# A nanobody against SH2 domain containing 1A, edit by edit

The starting design was a nanobody that sat against SH2 domain containing 1A using all three CDR loops. All structures and binding changes here were predicted by computer, not measured. Numbering is sequential along each chain, with no antibody scheme.

Target: MDTVPVYHGAITREAGEKLLLAAGTDGSYLLRDSESIPGVYCLCVLHQGYVYTYRVSQTETGSWSAETAPGVHRRLFRKVHNLISAFQKPNQGIVTPLQNPVVNHMKASYSPGRNEGYDLHLQPS

Starting binder: EVQLVESGGGVVQPGGSLRLSCAASGFSISILDLYWYRQAAGIERELIASITYSGRTYYVDSVKGRFTISRDNSENTMYLQMNSLRAEDTGLYYCAADLGYGHADGPPKYWGQGTLVTVSS

Folding the sequences together gives this model.
């Protein structure tokens, strides 16, 4: 999960909604920790000014799934990015396809590679 | 309009058991996430157990292994089996519900009025 660019960690539900509303584009999305269920994640999607939230969890075999609309088969994915890619297609059991990733900038500034900021830990390698 | 009615509360000795019911009307529970909250005197309501529309269950540590949440979609009813009850379990127990997909992790939209459980020695 830590390597997923749209994963914002333990931010609150309200903070996640503010990020999506600020992005403002239909199909903007992010992942965060669930506030209510430890070890579960929330896929949050903006559609027509409203934030829709779906549970994402890892099975005992290590695969990933999302809790989507009834009548759509619940698929298993080996990695979270496979789940995200699948939900970029229409009719996958969420309110709108995932279109605009809302990236966690704290992850982007901490990622491996060239440091171009004021963070001395990430001085040029 | 979803309406939720709890029943099964009462007075029980420590170590005893109770089974709470939450009867729903106005909606099929098959599309709902269902929750049990409890409120002890002077404390905010706390989530203690939930069951998703897909059947996954979650418990807080203080009740795990002692309480079992279940649903019966054909009876449109959720249950909470409470075993090995302790004095600390005393409180007002609420059932709550919301749509299971697209509305996860928010405060539940629909609430019952509560049923009182008293565990006294």
């Amino acid at each position: 999960m830590d390597t997923v660019p749209v994963y914002h960690g333990a931010i609150t539900r309200e903070a996640g909604e503010k990020l999506l509303l600020a992005a403002g584009t239909d199909g903007s999305y992010l992942l965060r920790d669930s506030e209510s269920i430890p070890g579960v994640y929330c896929l949050c999607v903006l559609h027509q000014g409203y934030v829709y939230t779906y549970r994402v969890s890892q099975t005992e075999t290590g695969s990933w799934s999302a809790e989507t609309a009834p009548g759509v088969h619940r698929r298993l994915f080996r990695k979270v990015h496979n789940l995200i890619s699948a939900f970029q297609k229409p009719n996958q059991g969420i309110v709108t396809p995932l279109q605009n990733p809302v990236v966690n900038h704290m992850k982007a500034s901490y990622s491996p590679g060239r440091n171009e900021g004021y963070d001395l830990h990430l001085q040029p390698s | 309009e979803v309406q939720l009615v709890e029943s099964g509360g009462g007075v029980v000795q420590p170590g005893g058991s109770l089974r709470l019911s939450c009867a729903a009307s106005g909606f099929s529970i098959s599309i709902l996430d269902l929750y049990w909250y409890r409120q002890a005197a002077g404390i905010e309501r706390e989530l203690i157990a939930s069951i998703t529309y897909s059947g996954r269950t979650y418990y807080v540590d203080s009740v795990k292994g002692r309480f079992t949440i279940s649903r019966d979609n054909s009876e449109n009813t959720m249950y909470l089996q409470m075993n090995s009850l302790r004095a600390e379990d005393t409180g007002l127990y609420y059932c709550a519900a919301d749509l299971g997909y697209g509305h996860a992790d928010g405060p539940p939209k629909y609430w019952g009025q509560g049923t009182l459980v008293t565990v006294s020695s």

In the binder's CDR3, residues 102 to 104 made backbone hydrogen bonds with Thr53 on a target strand, while Asp105 reached the target's Arg32. CDR2 lay beside target Glu67, and Asp33 of CDR1 formed a salt bridge with target Arg55. Every edit below is in the binder.

## CDR3 and the pocket around target Arg32

The first candidate combined Tyr35Gln, Arg56Tyr and Asp105Lys. Tyr35 had grazed target Arg55, and Arg56 had hydrogen-bonded to target Ser57. Asp105 had a salt bridge to the target's Arg32 and hydrogen bonds to its Ser34, Ser36 and nearby loop backbone. The set was predicted to diminish binding sharply, and no reliable pose emerged. Lysine probably suits an arginine-lined pocket poorly, though the blame could be shared.

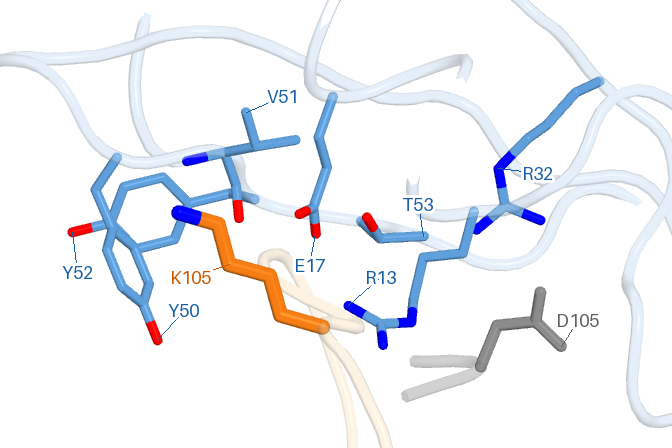
Asp105Lys overlaid on the earlier pose near target Arg13, Glu17 and Arg32, with the old side chain gray, the new one orange and target residues blue. Only one of the repeated predictions is pictured each time, with dashes for its possible hydrogen bonds; a bond that most other predictions lack is treated as absent in the text.

Next came Gly102Val, Ala104Gln and Asp105Asn, replacing the pocket aspartate and two small residues paired with the backbone of target Thr53. This candidate was expected to be a much weaker binder. It could not be placed with confidence, perhaps because of added bulk along the strand, the lost charge, or both.

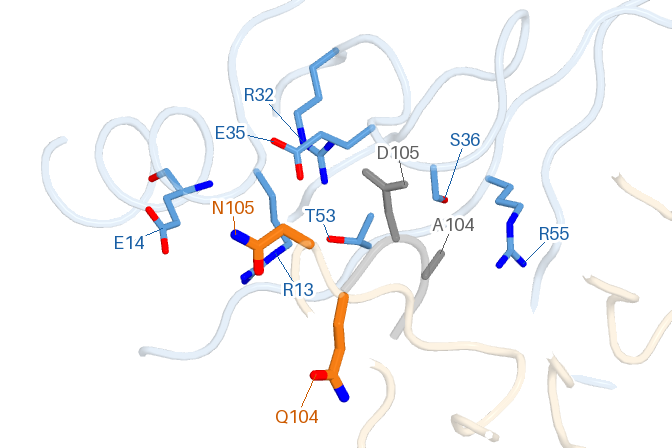
Asp105Asn and Ala104Gln overlaid on the earlier pose near target Arg32, Thr53 and Arg55.

## CDR2 by target Glu67, CDR3 along the strand and pocket

Arg56Leu removed the arginine that bonded to target Ser57. It was predicted to boost binding and was carried forward. Leu56 rested against target Glu67, as binder Ser54 now did too. A compact nonpolar side chain may fit this edge better than a long, flexible one.

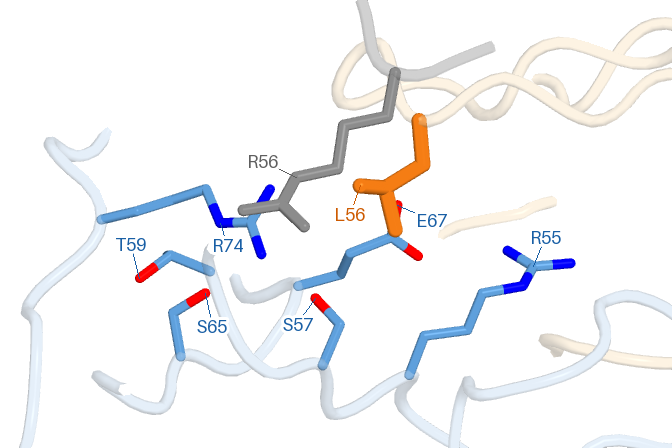
Arg56Leu with target Ser57, Glu67 and Arg74.

Gly102His added a ring where glycine had offered target Thr53 only its backbone. The edit was computed to be strongly unfavorable. His102 reached target Tyr52 and Tyr54, but binder residues 102 to 104 all lost their backbone bonds to Thr53. Fitting the ring apparently pulled the loop off the strand.

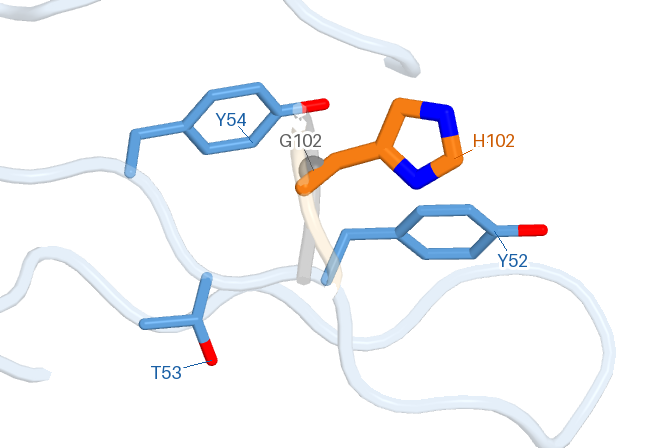
Gly102His with target Tyr52, Thr53 and Tyr54.

Asp105Ile swapped the carboxylate held by target Arg32, Ser34 and Ser36 for a branched hydrocarbon. This candidate was predicted to bind far more weakly and had no dependable pose. Isoleucine offers neither charge nor side-chain hydrogen bonds, which suggests the aspartate was an anchor.

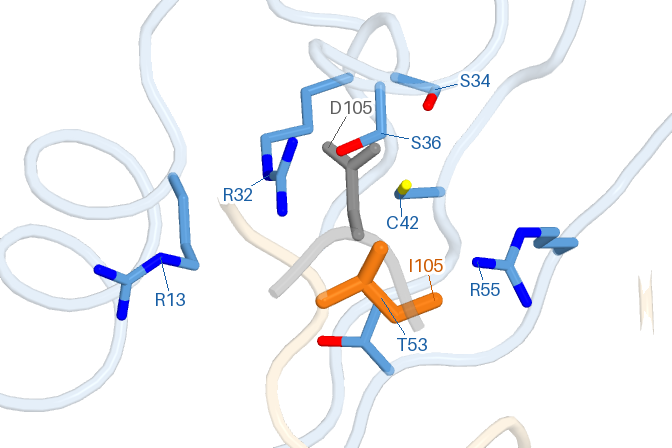
Asp105Ile with target Arg32, Ser34 and Ser36.

Ser54Gly removed a side chain that hydrogen-bonded to target Glu67 and Arg74. It was computed to be favorable and joined Leu56 in the best design so far. Gly54 bonded to Glu67 through its backbone, and Leu56 now met target Val40. Glycine's flexibility may have let CDR2 settle more comfortably.

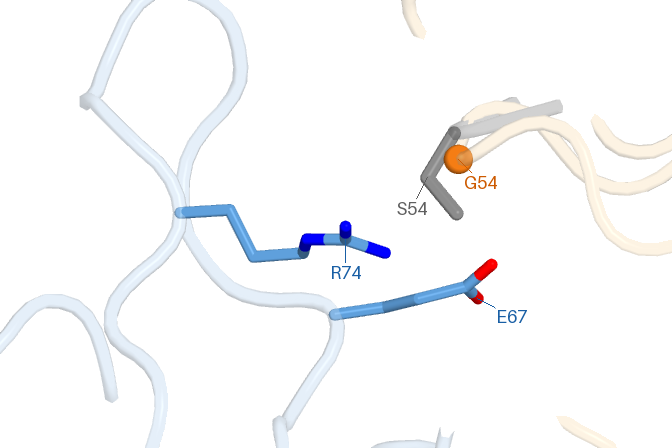
Ser54Gly with target Glu67 and Arg74.

Gly102His was then tried on this Gly54 background, again replacing the glycine paired with target Thr53. Predicted binding was essentially unchanged, and the edit was not kept. This time His102 preserved the backbone bond, touched target Tyr52, Tyr54 and Val95, and hydrogen-bonded to Tyr54. Binder Asp105 also gained a salt bridge to target Arg55. The ring seemed tolerable when the strand pairing survived.

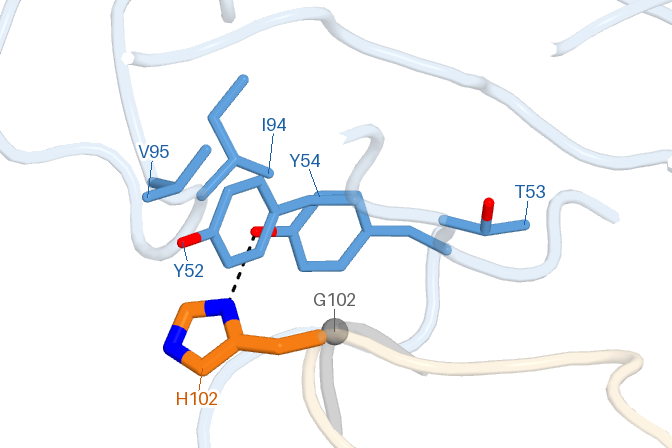
Gly102His with target Tyr52, Thr53, Tyr54 and Val95.

Gly55Val, Leu56Val and Tyr101Thr came together. Gly55 had skimmed target Glu67, Leu56 had touched target Val40, and Tyr101 had spread across the target's Tyr54, Thr68, Ala69 and Pro70 while bonding to its Gly93 backbone. A much weaker binder was expected. The pose shifted, neither valine held a lasting contact, and Thr101 kept only Ala69. Losing the broad aromatic surface was a plausible cause, but it was not isolated.

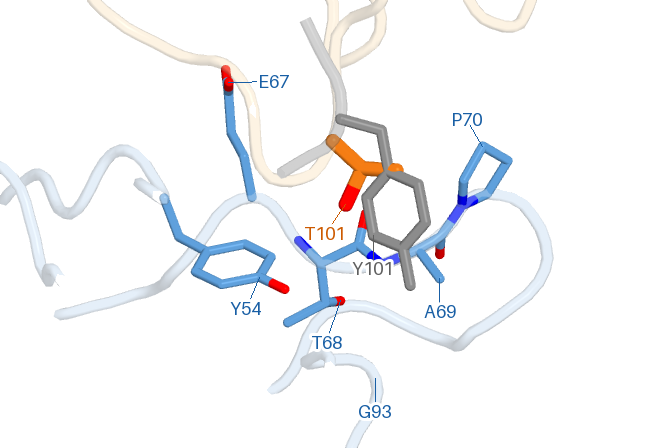
Tyr101Thr with target Tyr54, Thr68, Ala69 and Pro70.

Ala104Ile enlarged a residue that lay against target Thr53, Tyr54 and Arg55 and shared a backbone bond with Thr53. It was predicted to diminish binding greatly, leaving no trustworthy pose. There is probably little room there beyond a methyl group.

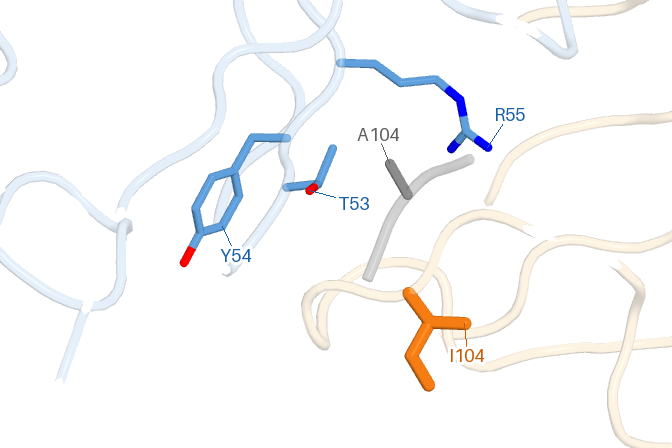
Ala104Ile overlaid on the earlier pose near target Thr53, Tyr54 and Arg55.

Asp105His put an imidazole in place of the carboxylate bound to target Arg32, Ser34 and Ser36. This was computed to be highly unfavorable, and the binder's placement became uncertain. Histidine can form hydrogen bonds, so polarity alone appears insufficient for this pocket.

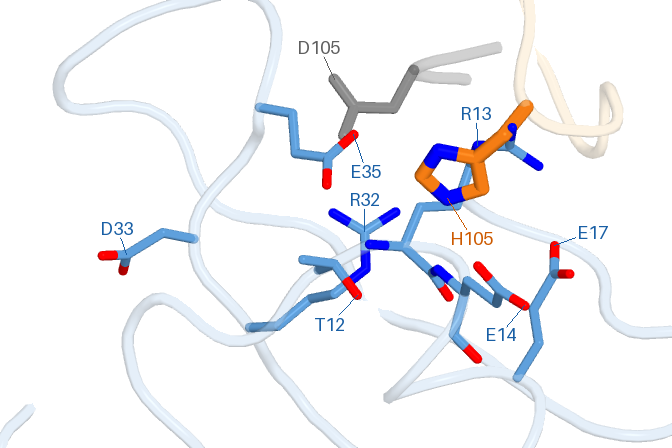
Asp105His overlaid on the earlier pose near target Arg13, Arg32 and Glu35.

## The CDR2 turn and the target's Tyr52 and Tyr54

Gly55Phe added a ring at a position that only brushed target Glu67. The effect was computed to be neutral, so glycine stayed. Phe55 made equally little contact, which probably left its ring little to contribute.

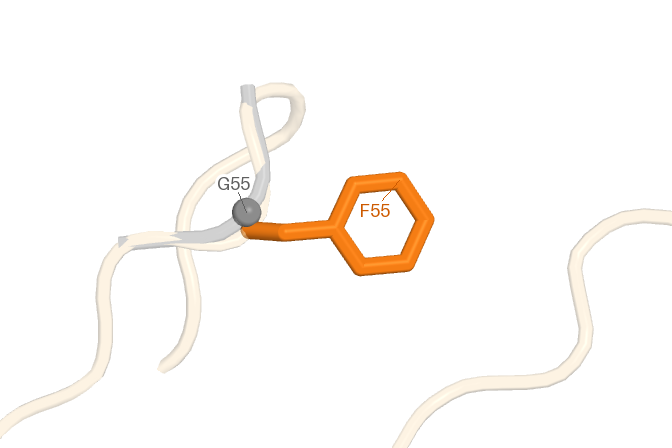
Gly55Phe, with no target residue near enough to be drawn.

Another candidate joined Gly55Tyr, Leu56His and Gly102His, at positions that had respectively skimmed the target's Glu67, touched its Val40 and paired with its Thr53. It was predicted to bind more tightly, and all three edits entered the best design so far.

Tyr55 remained peripheral and His56 kept the Val40 contact. His102 held the backbone pairing, nestled against target Tyr52, Tyr54 and Val95, and hydrogen-bonded to Tyr54. Binder Tyr35 gained contacts with target Ile37 and Arg55, and binder Thr52 with target Glu67, although the binder's Gly54 and Tyr101 lost hydrogen bonds. Since His102 alone had been neutral, the gain likely needed the CDR2 changes.

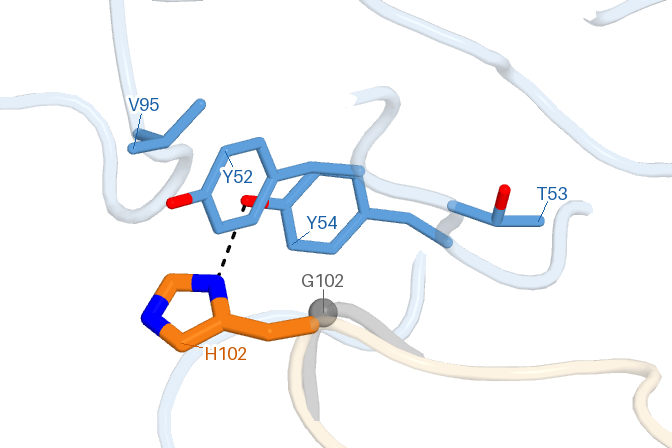
Gly102His with target Tyr52, Thr53, Tyr54 and Val95.

Tyr55Gly then took away the ring that hardly reached target Glu67. The candidate was predicted to bind far more weakly. Gly55 was just as marginal a contact, and binder Thr52 no longer leaned on target Arg55. Tyr55 therefore mattered in this background, perhaps by shaping CDR2, but the contacts do not explain so large a drop.

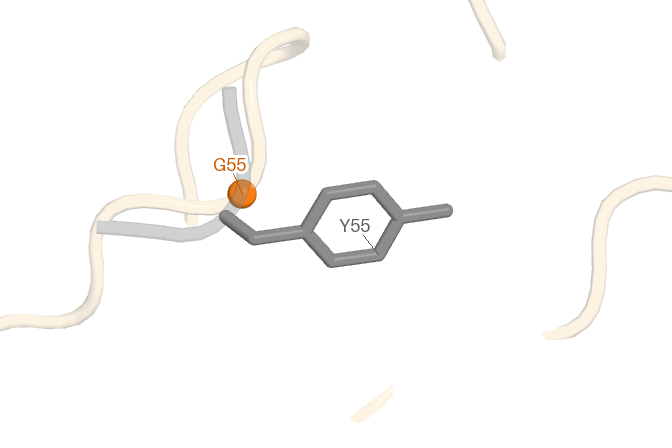
Tyr55Gly, with no target residue within drawing range.

His102Phe replaced the ring that touched target Tyr52, Tyr54 and Val95 and hydrogen-bonded to Tyr54. It was computed to be very unfavorable. Phe102 still met both tyrosines but lost Val95, the Tyr54 hydrogen bond and the backbone bond to target Thr53. The binder's His103 and Ala104 lost contacts too. Histidine's smaller, polar ring probably fits in a way a plain aromatic cannot.

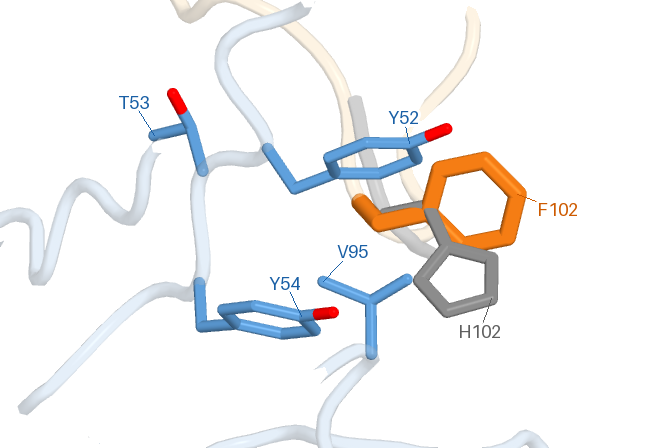
His102Phe with target Tyr52, Thr53, Tyr54 and Val95.

Thr52Ser, Tyr101Phe and His102Arg followed. Binder Thr52 had engaged target Arg55 and Glu67, Tyr101 had covered target Thr68 to Pro70, and His102 had sat against the target's tyrosine pair. Together the edits were predicted to diminish binding severely. Ser52 and Phe101 made only glancing contacts, while Arg102 lay on target Tyr50 and Tyr52 without its backbone bond. Binder His56 gained contacts and binder Ile31 left target Pro70, suggesting a wider rearrangement that cannot be pinned on one edit.

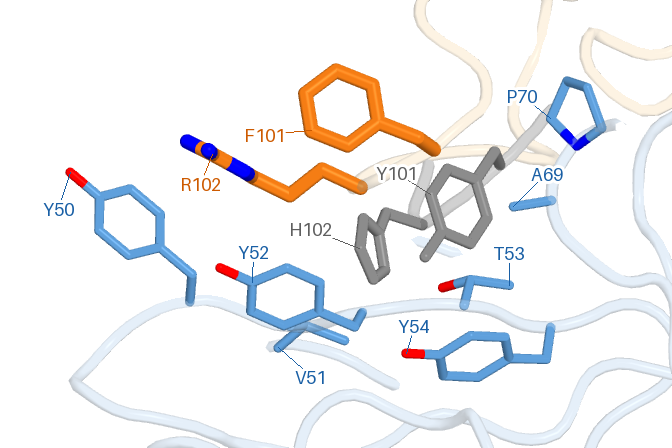
His102Arg and Tyr101Phe with target Tyr50, Tyr52, Tyr54 and Pro70.

## The base of CDR3

Asp98Gly changed a residue with no persistent target contact. Predicted binding stayed level, and the edit was not kept. Gly98 made no lasting contact either, consistent with a position outside the interface.

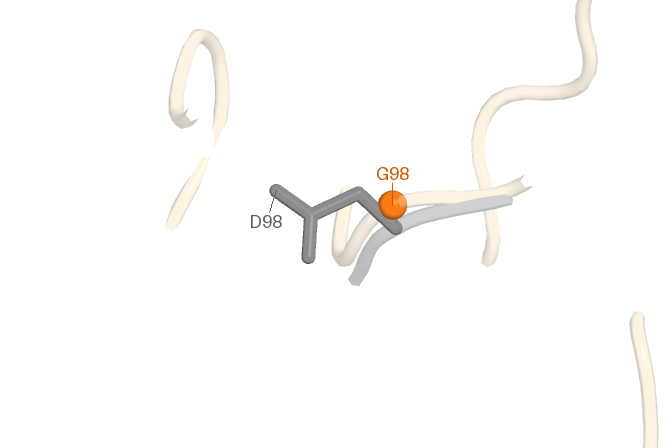
Asp98Gly, with no target residue close enough to show.

## What the predictions favor

The best design overall carried Ser54Gly, Gly55Tyr, Arg56His and Gly102His. It had a confidently modelled interface and was expected to be a much stronger binder than the start.

Final binder: EVQLVESGGGVVQPGGSLRLSCAASGFSISILDLYWYRQAAGIERELIASITYGYHTYYVDSVKGRFTISRDNSENTMYLQMNSLRAEDTGLYYCAADLGYHHADGPPKYWGQGTLVTVSS

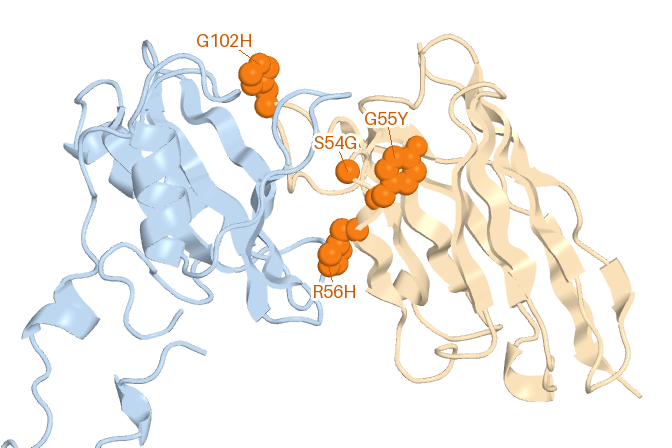
The whole final complex, with the target pale blue, the binder pale orange and side chains that differ from the start as orange spheres.

The predictions favor a CDR3 that pairs its backbone with target Thr53 and places Asp105 among the target's Arg32, Arg55, Ser34 and Ser36. They favor a small residue such as alanine at binder position 104, and Tyr101 over target Thr68 to Pro70, although that tyrosine was never edited alone. Histidine at 102 suits the target's tyrosine pair, provided the strand pairing holds.

In CDR2, the preferred combination was a flexible Gly54, Tyr55 despite its scant contact, and His56 against target Val40. Binder Asp33, Tyr35 and Thr52 surrounded target Arg55, though their separate contributions were untested. The predictions argue against removing the carboxylate at 105, adding bulk at 104, using phenylalanine at 102, or trimming Tyr55 from this combination.